Designing a minibinder against a Clostridium TipAS domain

A tryptophan, the only one in the target's sequence, sits among tyrosines, phenylalanines and lysines at the site considered here. The target is a TipAS antibiotic-recognition domain-containing protein from Clostridium, possibly just one domain of it, and the binder is a helical protein of 64 residues. All structures here are modelled and all binding effects predicted from them, not measured.

Target sequence: MKGDEVFTLFDKLYIEAYKKEHGKEVEKIYKNNIYKEIYKNVSKYTKQDWQNLKERLNYIYEDMIVLMDRDPGSVSVQALVEELRKYYSDSFYKCDLIMFRALGRLYIEDKSFREKINHKKDGLAEFLSEAIEIYCDIHENRL

Starting binder: MTEEEKRVMGKLSDDAVEFIADVQGKSEDEIRDEALKVVREALEVGDESDAEGSLIYWMFQHLV

Structure prediction before any mutation:
Amino acid sequence: MKGDEVFTLFDKLYIEAYKKEHGKEVEKIYKNNIYKEIYKNVSKYTKQDWQNLKERLNYIYEDMIVLMDRDPGSVSVQALVEELRKYYSDSFYKCDLIMFRALGRLYIEDKSFREKINHKKDGLAEFLSEAIEIYCDIHENRL
Amino acid sequence: MTEEEKRVMGKLSDDAVEFIADVQGKSEDEIRDEALKVVREALEVGDESDAEGSLIYWMFQHLV
Repeated sequence: MKGDEVFTLFDKLYIEAYKKEHGKEVEKIYKNNIYKEIYKNVSKYTKQDWQNLKERLNYIYEDMIVLMDRDPGSVSVQALVEELRKYYSDSFYKCDLIMFRALGRLYIEDKSFREKINHKKDGLAEFLSEAIEIYCDIHENRL
Repeated sequence: MTEEEKRVMGKLSDDAVEFIADVQGKSEDEIRDEALKVVREALEVGDESDAEGSLIYWMFQHLV
């Protein structure tokens, strides 16, 4: 079994996007900091906290399904995308635009994520990924 | 389990296991076995830090 087969797709997508922005020498530092921050938050969570997080995410997905027939760049869809970014930022670590774009791509490129999301509604992962790309494009112009 | 595996697995809280088991309709032992497989595979090719990262990503996938 080759060594790179155990790295997650999330790590690969995030690291490549980050290298493009910030150079190779800071890649290792950012990877370690991200996992440490996620663990710092998640390690404090009770079973009830985990349930509340899942419920919050499920409500966002249910609302997104109602809006799937709309333009992914529409005001209503983009408001839900902002709620999704805040879900990750509140729960795990500050979800900047680089991270959020990587997560959106992960929805369609990681088989496990894609299957979980599309089980809720066929095409949801693709819709979310497109909506997140639009969100990130819009907000990059505000930096 | 090796001592290295025990240290990494210690980052998986009982609360997280109980939640994941409930959501998936599996026993807590089954969930711990799944997590341990992730940790073992990561330790074959990396160090404890790599295995911790893999375990944390595996946990994160349950909240996506």

At the start, the binder's second helix lies against target Thr46, Lys47 and the tryptophan, Trp50. Its fourth helix meets a broad hydrophobic surface that includes target Tyr35, Tyr39, Phe92 and Phe113. Every change below is to the binder and is made on the running best, initially the starting design.

Mutant 1. The Ala16Ser, Glu41Phe, Gln61Glu variant is predicted to bind far more weakly than the running best. Binder Ala16 originally rests on target Trp50, Gln61 lies against target Phe113 with a backbone hydrogen bond to Lys116, and Glu41 has no lasting contact. The mutant has no reliable bound pose. Added polarity beside either aromatic ring could be costly, but the three changes cannot be separated.

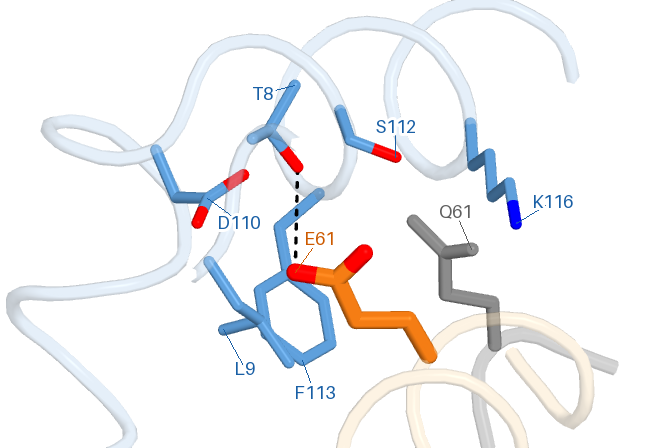
Gln61Glu near target Asp110, Phe113 and Lys116, with the old side chain gray, the new one orange and target residues blue. Dashes in these pictures mark polar contacts in a single prediction; only those that persist from model to model count as bonds in the text.

Mutant 2. Set against the running best, His62Asn comes out worse in predicted binding. In the fourth helix, the histidine only grazes target Lys54 and Lys116, and asparagine grazes Lys116 alone. Further away, binder Phe19 leaves target Gln51 and binder Asp22 loses its salt bridge to target Lys47. Histidine may help seat the binder, though its own faint contacts do not explain the result.

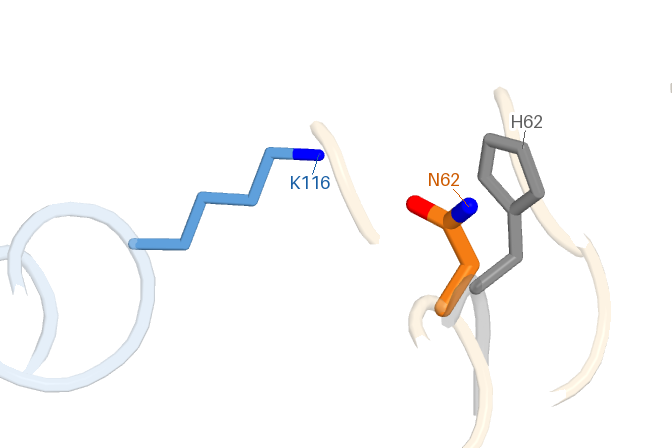
His62Asn beside target Lys116.

Mutant 3. The bottom line on Val45Ala is poorer predicted binding. Valine in the binder's third helix leans on target Val6, whereas the shorter alanine makes no consistent contact here. Binder Tyr57 also comes away from target Thr8. In this design, valine's extra bulk may help hold the target's N-terminal stretch.

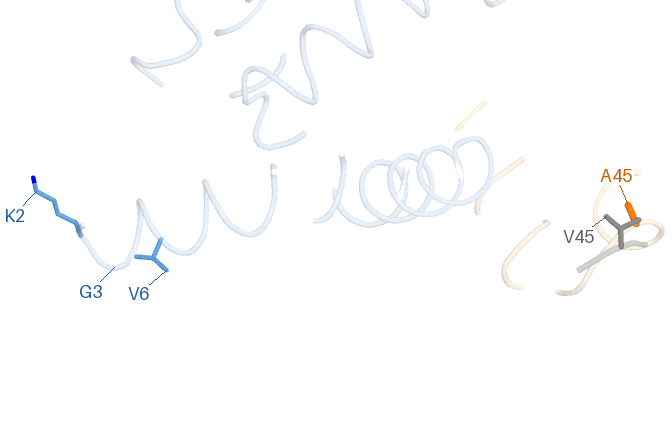
Val45Ala with target Lys2, Gly3 and Val6.

Mutant 4. Our model estimates that His62Phe with Val64Ile diminishes binding. Phe62 replaces the histidine's glancing contacts with a backbone hydrogen bond to target Lys54. At the binder's C-terminus, isoleucine keeps valine's contacts with target Tyr107 and Phe113 and adds Tyr88 and Ile117. Yet the salt bridge from binder Asp22 to target Lys47 disappears, as it does with His62Asn. That hints at a role for the histidine, although neither change is isolated here.

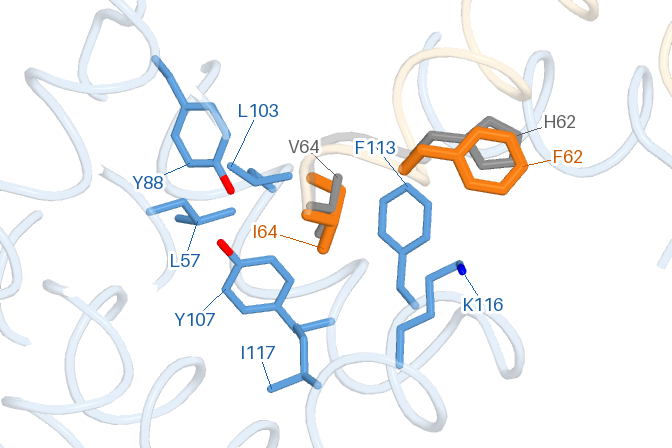
Val64Ile and His62Phe with target Tyr88, Tyr107, Phe113 and Ile117.

Mutant 5. With Val39Ile, Glu41Thr and Gln61Ser, the predicted grip on the target tightens. Binder positions 39 and 41, in the third helix, have no regular target contact before or after. Ser61 does what glutamine did, lying against target Phe113 and bonding through the backbone to Lys116. The contacts do not explain the gain, and no single change can take the credit. All three are carried forward in the new running best.

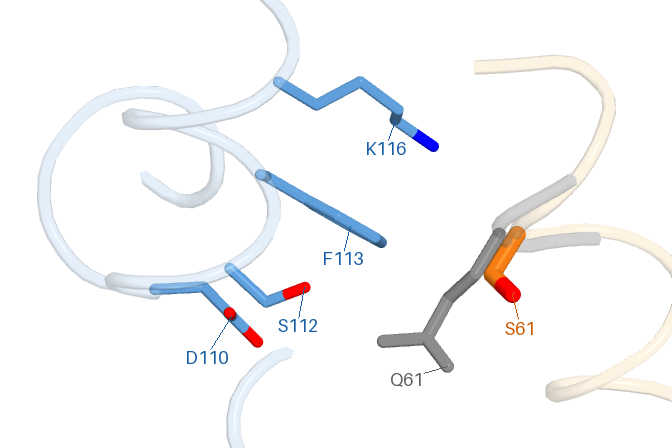
Gln61Ser with target Asp110, Phe113 and Lys116.

Mutant 6. I'd call Tyr57Lys a heavy loser for predicted binding. The tyrosine, in the fourth helix, spreads across target Thr8, Phe10, Tyr35 and Phe113. Lysine instead lies along target Phe7 and Tyr35 and forms a salt bridge with Asp11, while binder Met59 picks up target Trp50. In this arrangement, the new charge pair apparently fails to make up for the ring's packing.

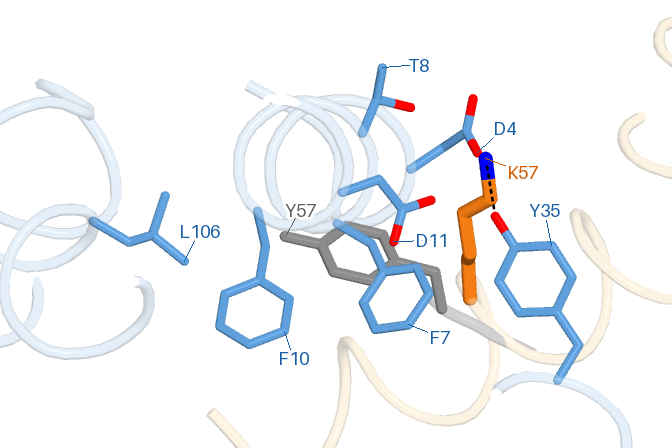
Tyr57Lys with target Phe7, Phe10, Asp11 and Tyr35.

Mutant 7. The Lys11Tyr, Val45Trp, Tyr57Ile variant is expected to bind much more weakly than the running best. Beforehand, binder Lys11 in the first helix touches target Tyr39, Val45 touches target Val6, and Tyr57 covers a patch including target Phe10 and Phe113. Afterwards, the binder cannot be placed with confidence. Bulky new rings or a poorer fit at position 57 could each be responsible.

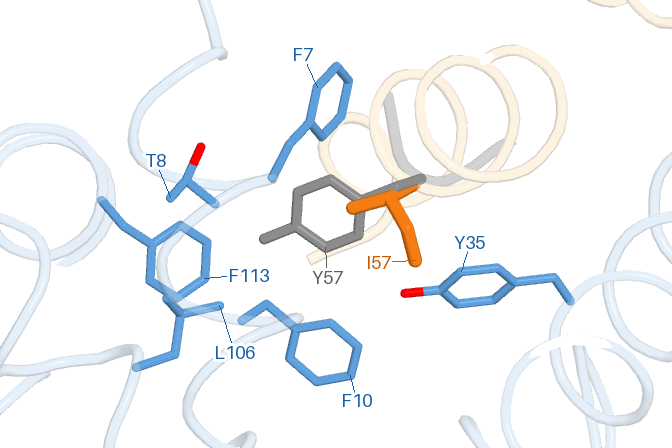
Tyr57Ile with target Phe7, Phe10, Tyr35 and Phe113.

Mutant 8. Compared with the running best, Asp14Asn with Asp15Ala comes out better in predicted binding. Both lie in the second helix, where position 14 stays clear of the target. Asp15 touches target Thr46 and Lys47, and alanine keeps only Thr46. Binder Asp22 now packs against Lys47, and binder Glu52 gains packing and a backbone hydrogen bond with target Tyr39. Meanwhile binder Tyr57 leaves target Phe10 and Tyr35, and binder Phe60 leaves target Tyr88. Shedding two negative charges may let the binder settle differently. Both changes join the running best.

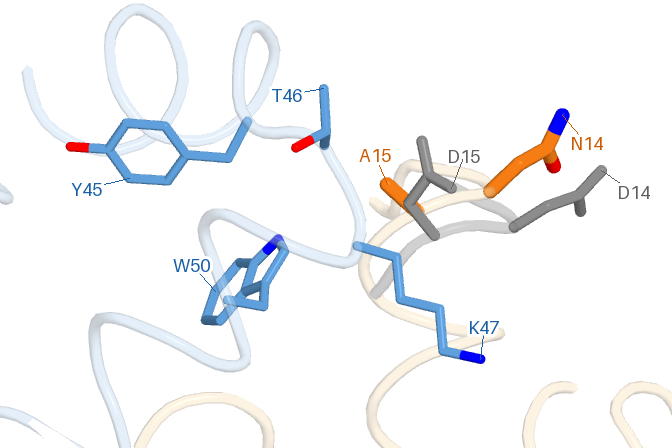
Asp15Ala and Asp14Asn with target Thr46, Lys47 and Trp50.

Mutant 9. For Tyr57Lys on this new background, the bottom line is improved predicted binding. Tyrosine here lies against target Val6, Phe7, Leu106 and Phe113 and hydrogen-bonds to Asp110. Lysine keeps Leu106 and Phe113 and makes a salt bridge with Asp110. Binder Phe60 gains target Tyr88 and Phe113, though binder Leu63 loses a backbone bond to target Lys54. In mutant 6 the same lysine pairs with target Asp11, so its value seems to depend on a pose that offers Asp110 to its charged tip and a hydrophobic bed to its stem. Lys57 is carried forward.

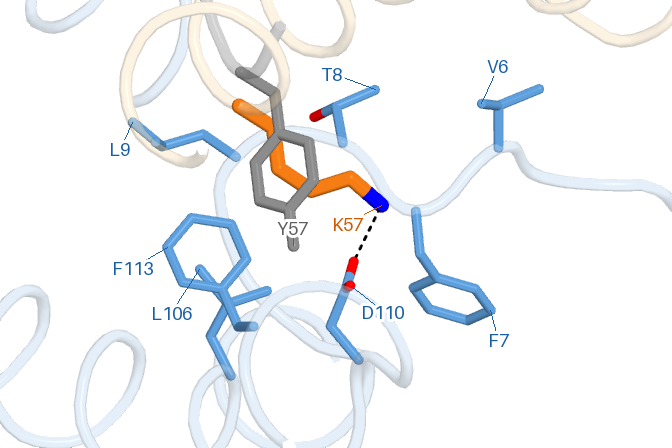
Tyr57Lys with target Leu106, Asp110 and Phe113.

Mutant 10. Our model estimates that Asp22Leu with Ile56Arg sharply diminishes binding. Binder Asp22 forms the salt bridge with target Lys47, and Ile56 nestles against target Tyr35, Ile38 and Tyr39. No dependable pose emerges for the mutant. Leucine cannot pair with a lysine's charge, and arginine brings a charge to a hydrophobic patch, so either could account for the loss.

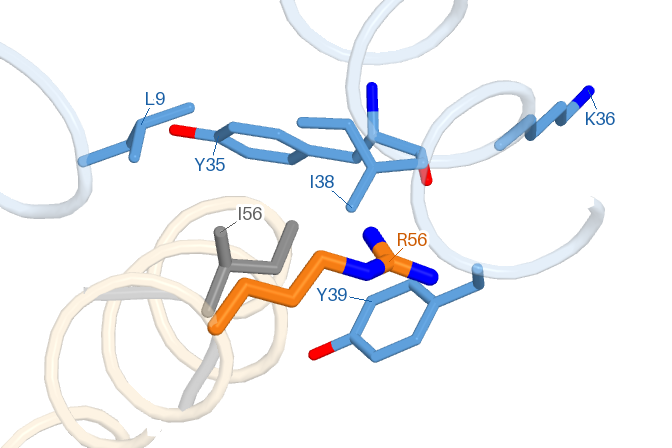
Ile56Arg, laid onto the earlier design's pose, with target Tyr35, Ile38 and Tyr39.

Mutant 11. With Phe19Glu and Ala42Leu, the modelled grip loosens greatly. Binder Phe19 lies across target Trp50, Gln51 and Lys54, while Ala42 in the third helix has no stable contact. The mutant's position on the target is uncertain. Trading a ring for a carboxylate beside Trp50 is a plausible cause, but the larger leucine might also disturb the binder's fold.

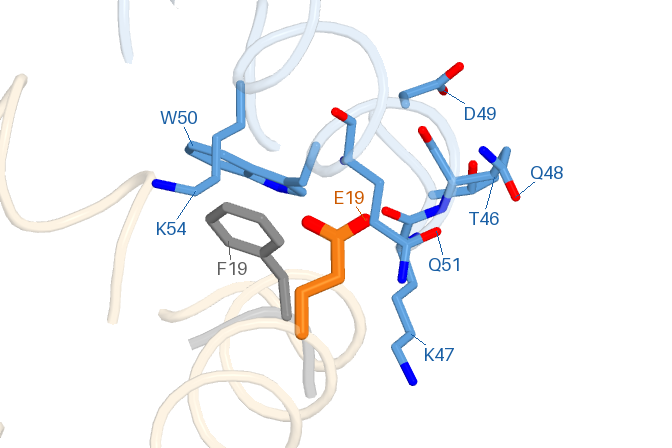
Phe19Glu, laid onto the earlier design's pose, with target Trp50, Gln51 and Lys54.

Mutant 12. I'd call Gly46Phe with Asp50Phe a major setback for predicted binding. Binder Gly46 sits in a loop clear of the target, and binder Asp50 forms a salt bridge with target Lys31. The pose shifts, bringing Phe46 onto target Trp50 and both new rings onto target Lys54. The Lys31 bridge goes, and binder Glu18 and Asp22 let go of target Lys47. The added hydrophobic surface seems to favor another placement at the expense of these charge pairs.

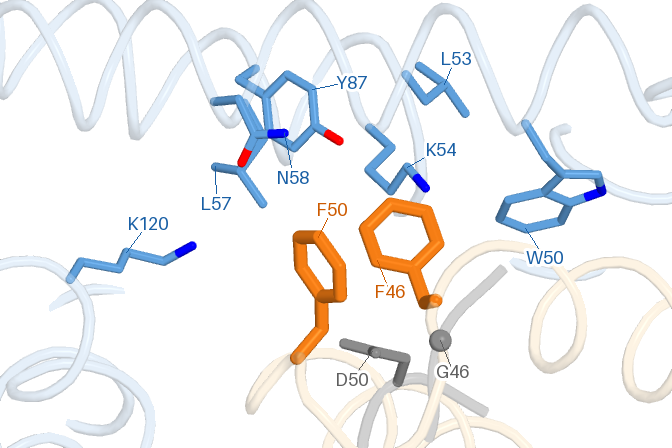
Asp50Phe and Gly46Phe with target Trp50 and Lys54, the old binder laid onto the new pose.

Mutant 13. The Leu63Arg variant is predicted to show far weaker binding than the running best. Near the end of the fourth helix, leucine fits among target Trp50, Leu53, Lys54 and Phe92. With arginine, the binder finds no convincing pose. A long, charged side chain probably cannot be accommodated in this largely hydrophobic pocket.

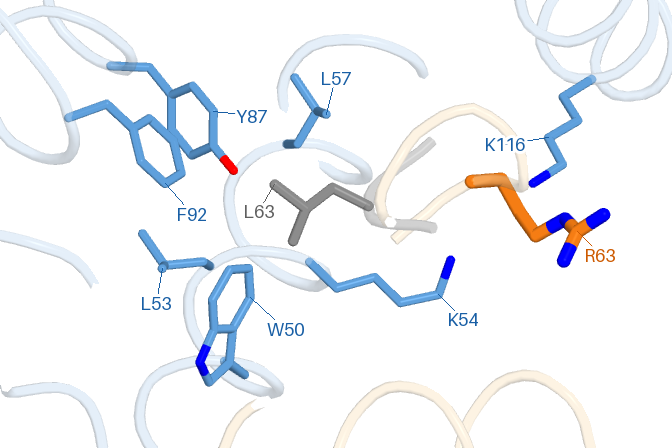
Leu63Arg, laid onto the earlier design's pose, with target Trp50, Leu53, Lys54 and Phe92.

Mutant 14. Next to the running best, Leu63Asp comes out far worse in predicted binding. Aspartate makes a salt bridge with target Lys54 but gives up leucine's packing on Trp50, Leu53 and Phe92. Binder Met59 also leaves target Tyr39, and binder Ser61 loses target Phe113 and Lys116. Since charges of both signs fare badly, nonpolar packing appears to be what this position supplies.

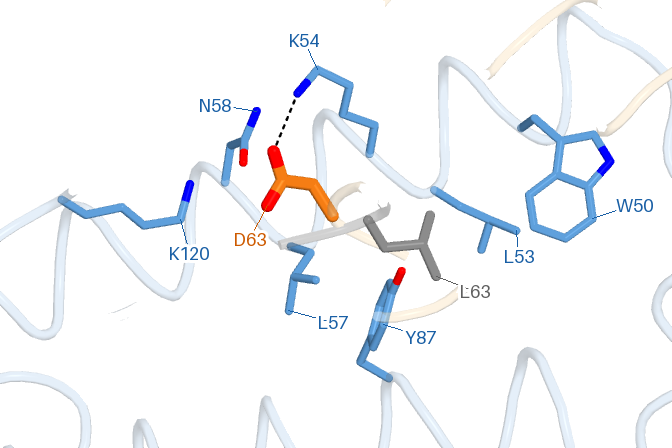
Leu63Asp with target Trp50, Leu53 and Lys54.

Mutant 15. The bottom line on Ser54Ala is that predicted binding is about the same. This fourth-helix serine has no persistent target contact, while alanine touches target Phe7. Binder Ala42 and Val45 also reach Phe7, and binder Lys57 hydrogen-bonds to the backbone of target Val6. The target's N-terminal contacts vary between designs, which may be why these additions count for little. The running best keeps its serine.

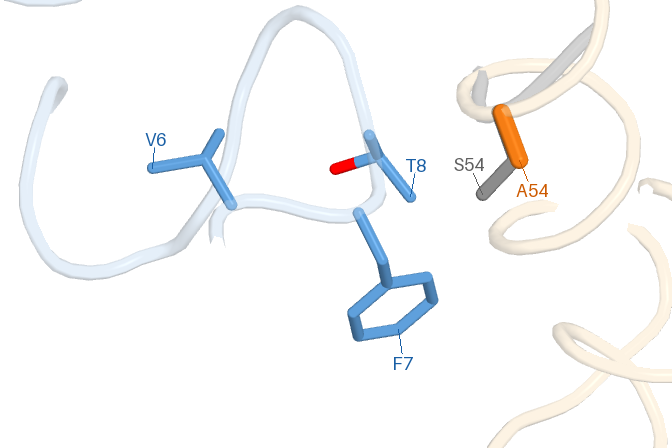
Ser54Ala with target Val6, Phe7 and Thr8.

Mutant 16. Our model estimates that Val45Ala, Phe60Gln and Leu63Ile together diminish binding. Binder Phe60 packs among target Ile38, Tyr88, Phe92 and Phe113, whereas glutamine merely brushes that aromatic cluster. Ile63 keeps target Trp50, Lys54 and Phe92, exchanging Leu53 for Leu57. Val45 only skims target Asp4 in this background, and alanine now touches Val6. Binder Ser49 also loses its hydrogen bond to target Asn32. The missing ring is a likely contributor, but Val45Ala alone is already unfavorable in mutant 3.

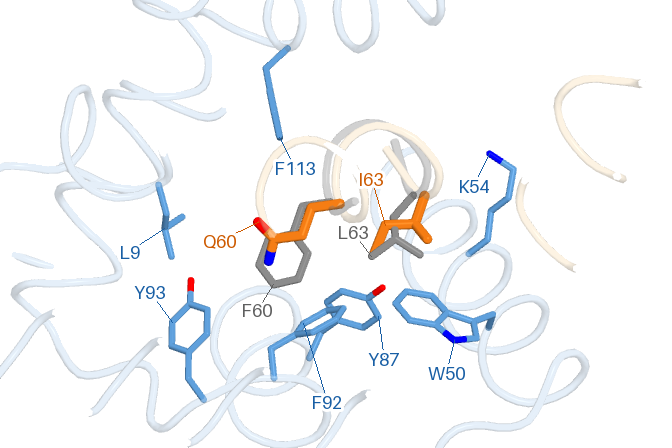
Leu63Ile and Phe60Gln with target Trp50, Lys54, Phe92 and Phe113.

Mutant 17. With Val64Thr, the predicted grip loosens. The binder's terminal valine lies against target Tyr61, Phe113, Lys116 and Ile117, with a backbone hydrogen bond to Lys54. Threonine, in a shifted pose, meets target Phe7, Tyr88 and Phe113 and bonds through the backbone to Lys116. Binder Ser49 and Glu52 lose their hydrogen bonds to target Asn32 and Tyr39. The two side chains have similar shapes, so the hydroxyl is probably what suits this spot poorly.

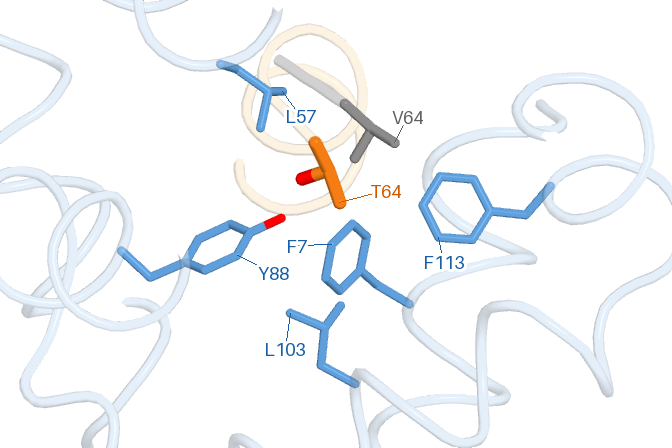
Val64Thr with target Phe7, Tyr88 and Phe113, the old binder laid onto the new pose.

Mutant 18. I'd call Ala16Arg a big loser for predicted binding. Both alanine and arginine touch target Trp50, but with arginine, binder Glu18 leaves target Lys47 and binder Leu55 and Met59 leave target Tyr39. Binder Leu63 gains a backbone bond to target Lys54. A compact, nonpolar side chain probably lets the second helix sit close to the tryptophan, a reading that also fits mutant 1.

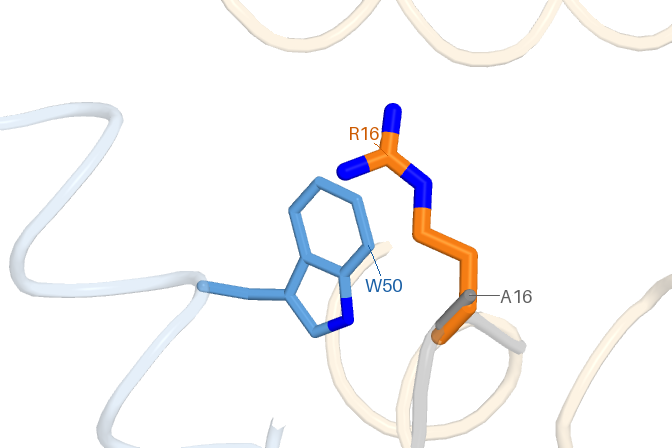
Ala16Arg against target Trp50.

The best design overall is mutant 9, carrying Asp14Asn, Asp15Ala, Val39Ile, Glu41Thr, Tyr57Lys and Gln61Ser. It is predicted to bind far better than the start, with a confidently modelled interface.

Final binder: MTEEEKRVMGKLSNAAVEFIADVQGKSEDEIRDEALKVIRTALEVGDESDAEGSLIKWMFSHLV

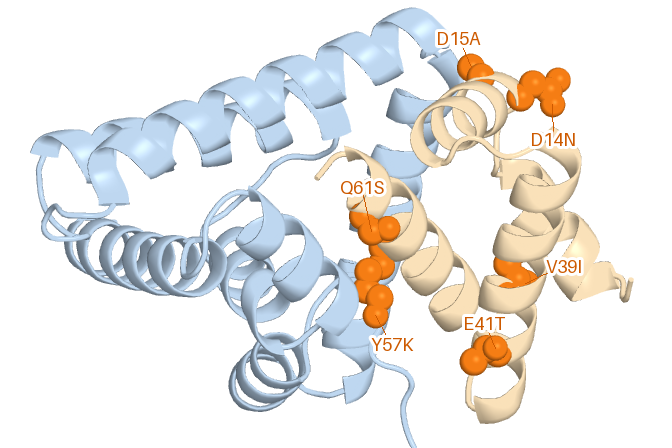
The final complex, with the target pale blue, the binder pale orange and the side chains that differ from the start as orange spheres.

The predictions favor a hydrophobic center built around target Trp50 and the neighboring aromatics. The evidence from single changes is clearest for a small alanine at binder position 16, leucine at 63 and a nonpolar valine at 64. Binder Phe19 on target Trp50, Ile56 on target Tyr35 and Tyr39, and Phe60 in the target's aromatic cluster also appear to carry the interface, though they are only tested alongside other changes. Binder His62 and Val45 seem worth keeping despite their light contacts.

Around that center, the favored design pairs binder Asp22, Asp47 and Asp50 with target Lys47, Lys28 and Lys31, respectively. It has neutral residues at binder positions 14 and 15, and a lysine at 57 that helps in the pose where it reaches target Asp110. The predictions argue against charge in the hydrophobic pockets, bulk at binder position 16, and new rings at binder positions 46 and 50 together. An extra contact or salt bridge is not expected to help if it displaces the packing that already holds the binder.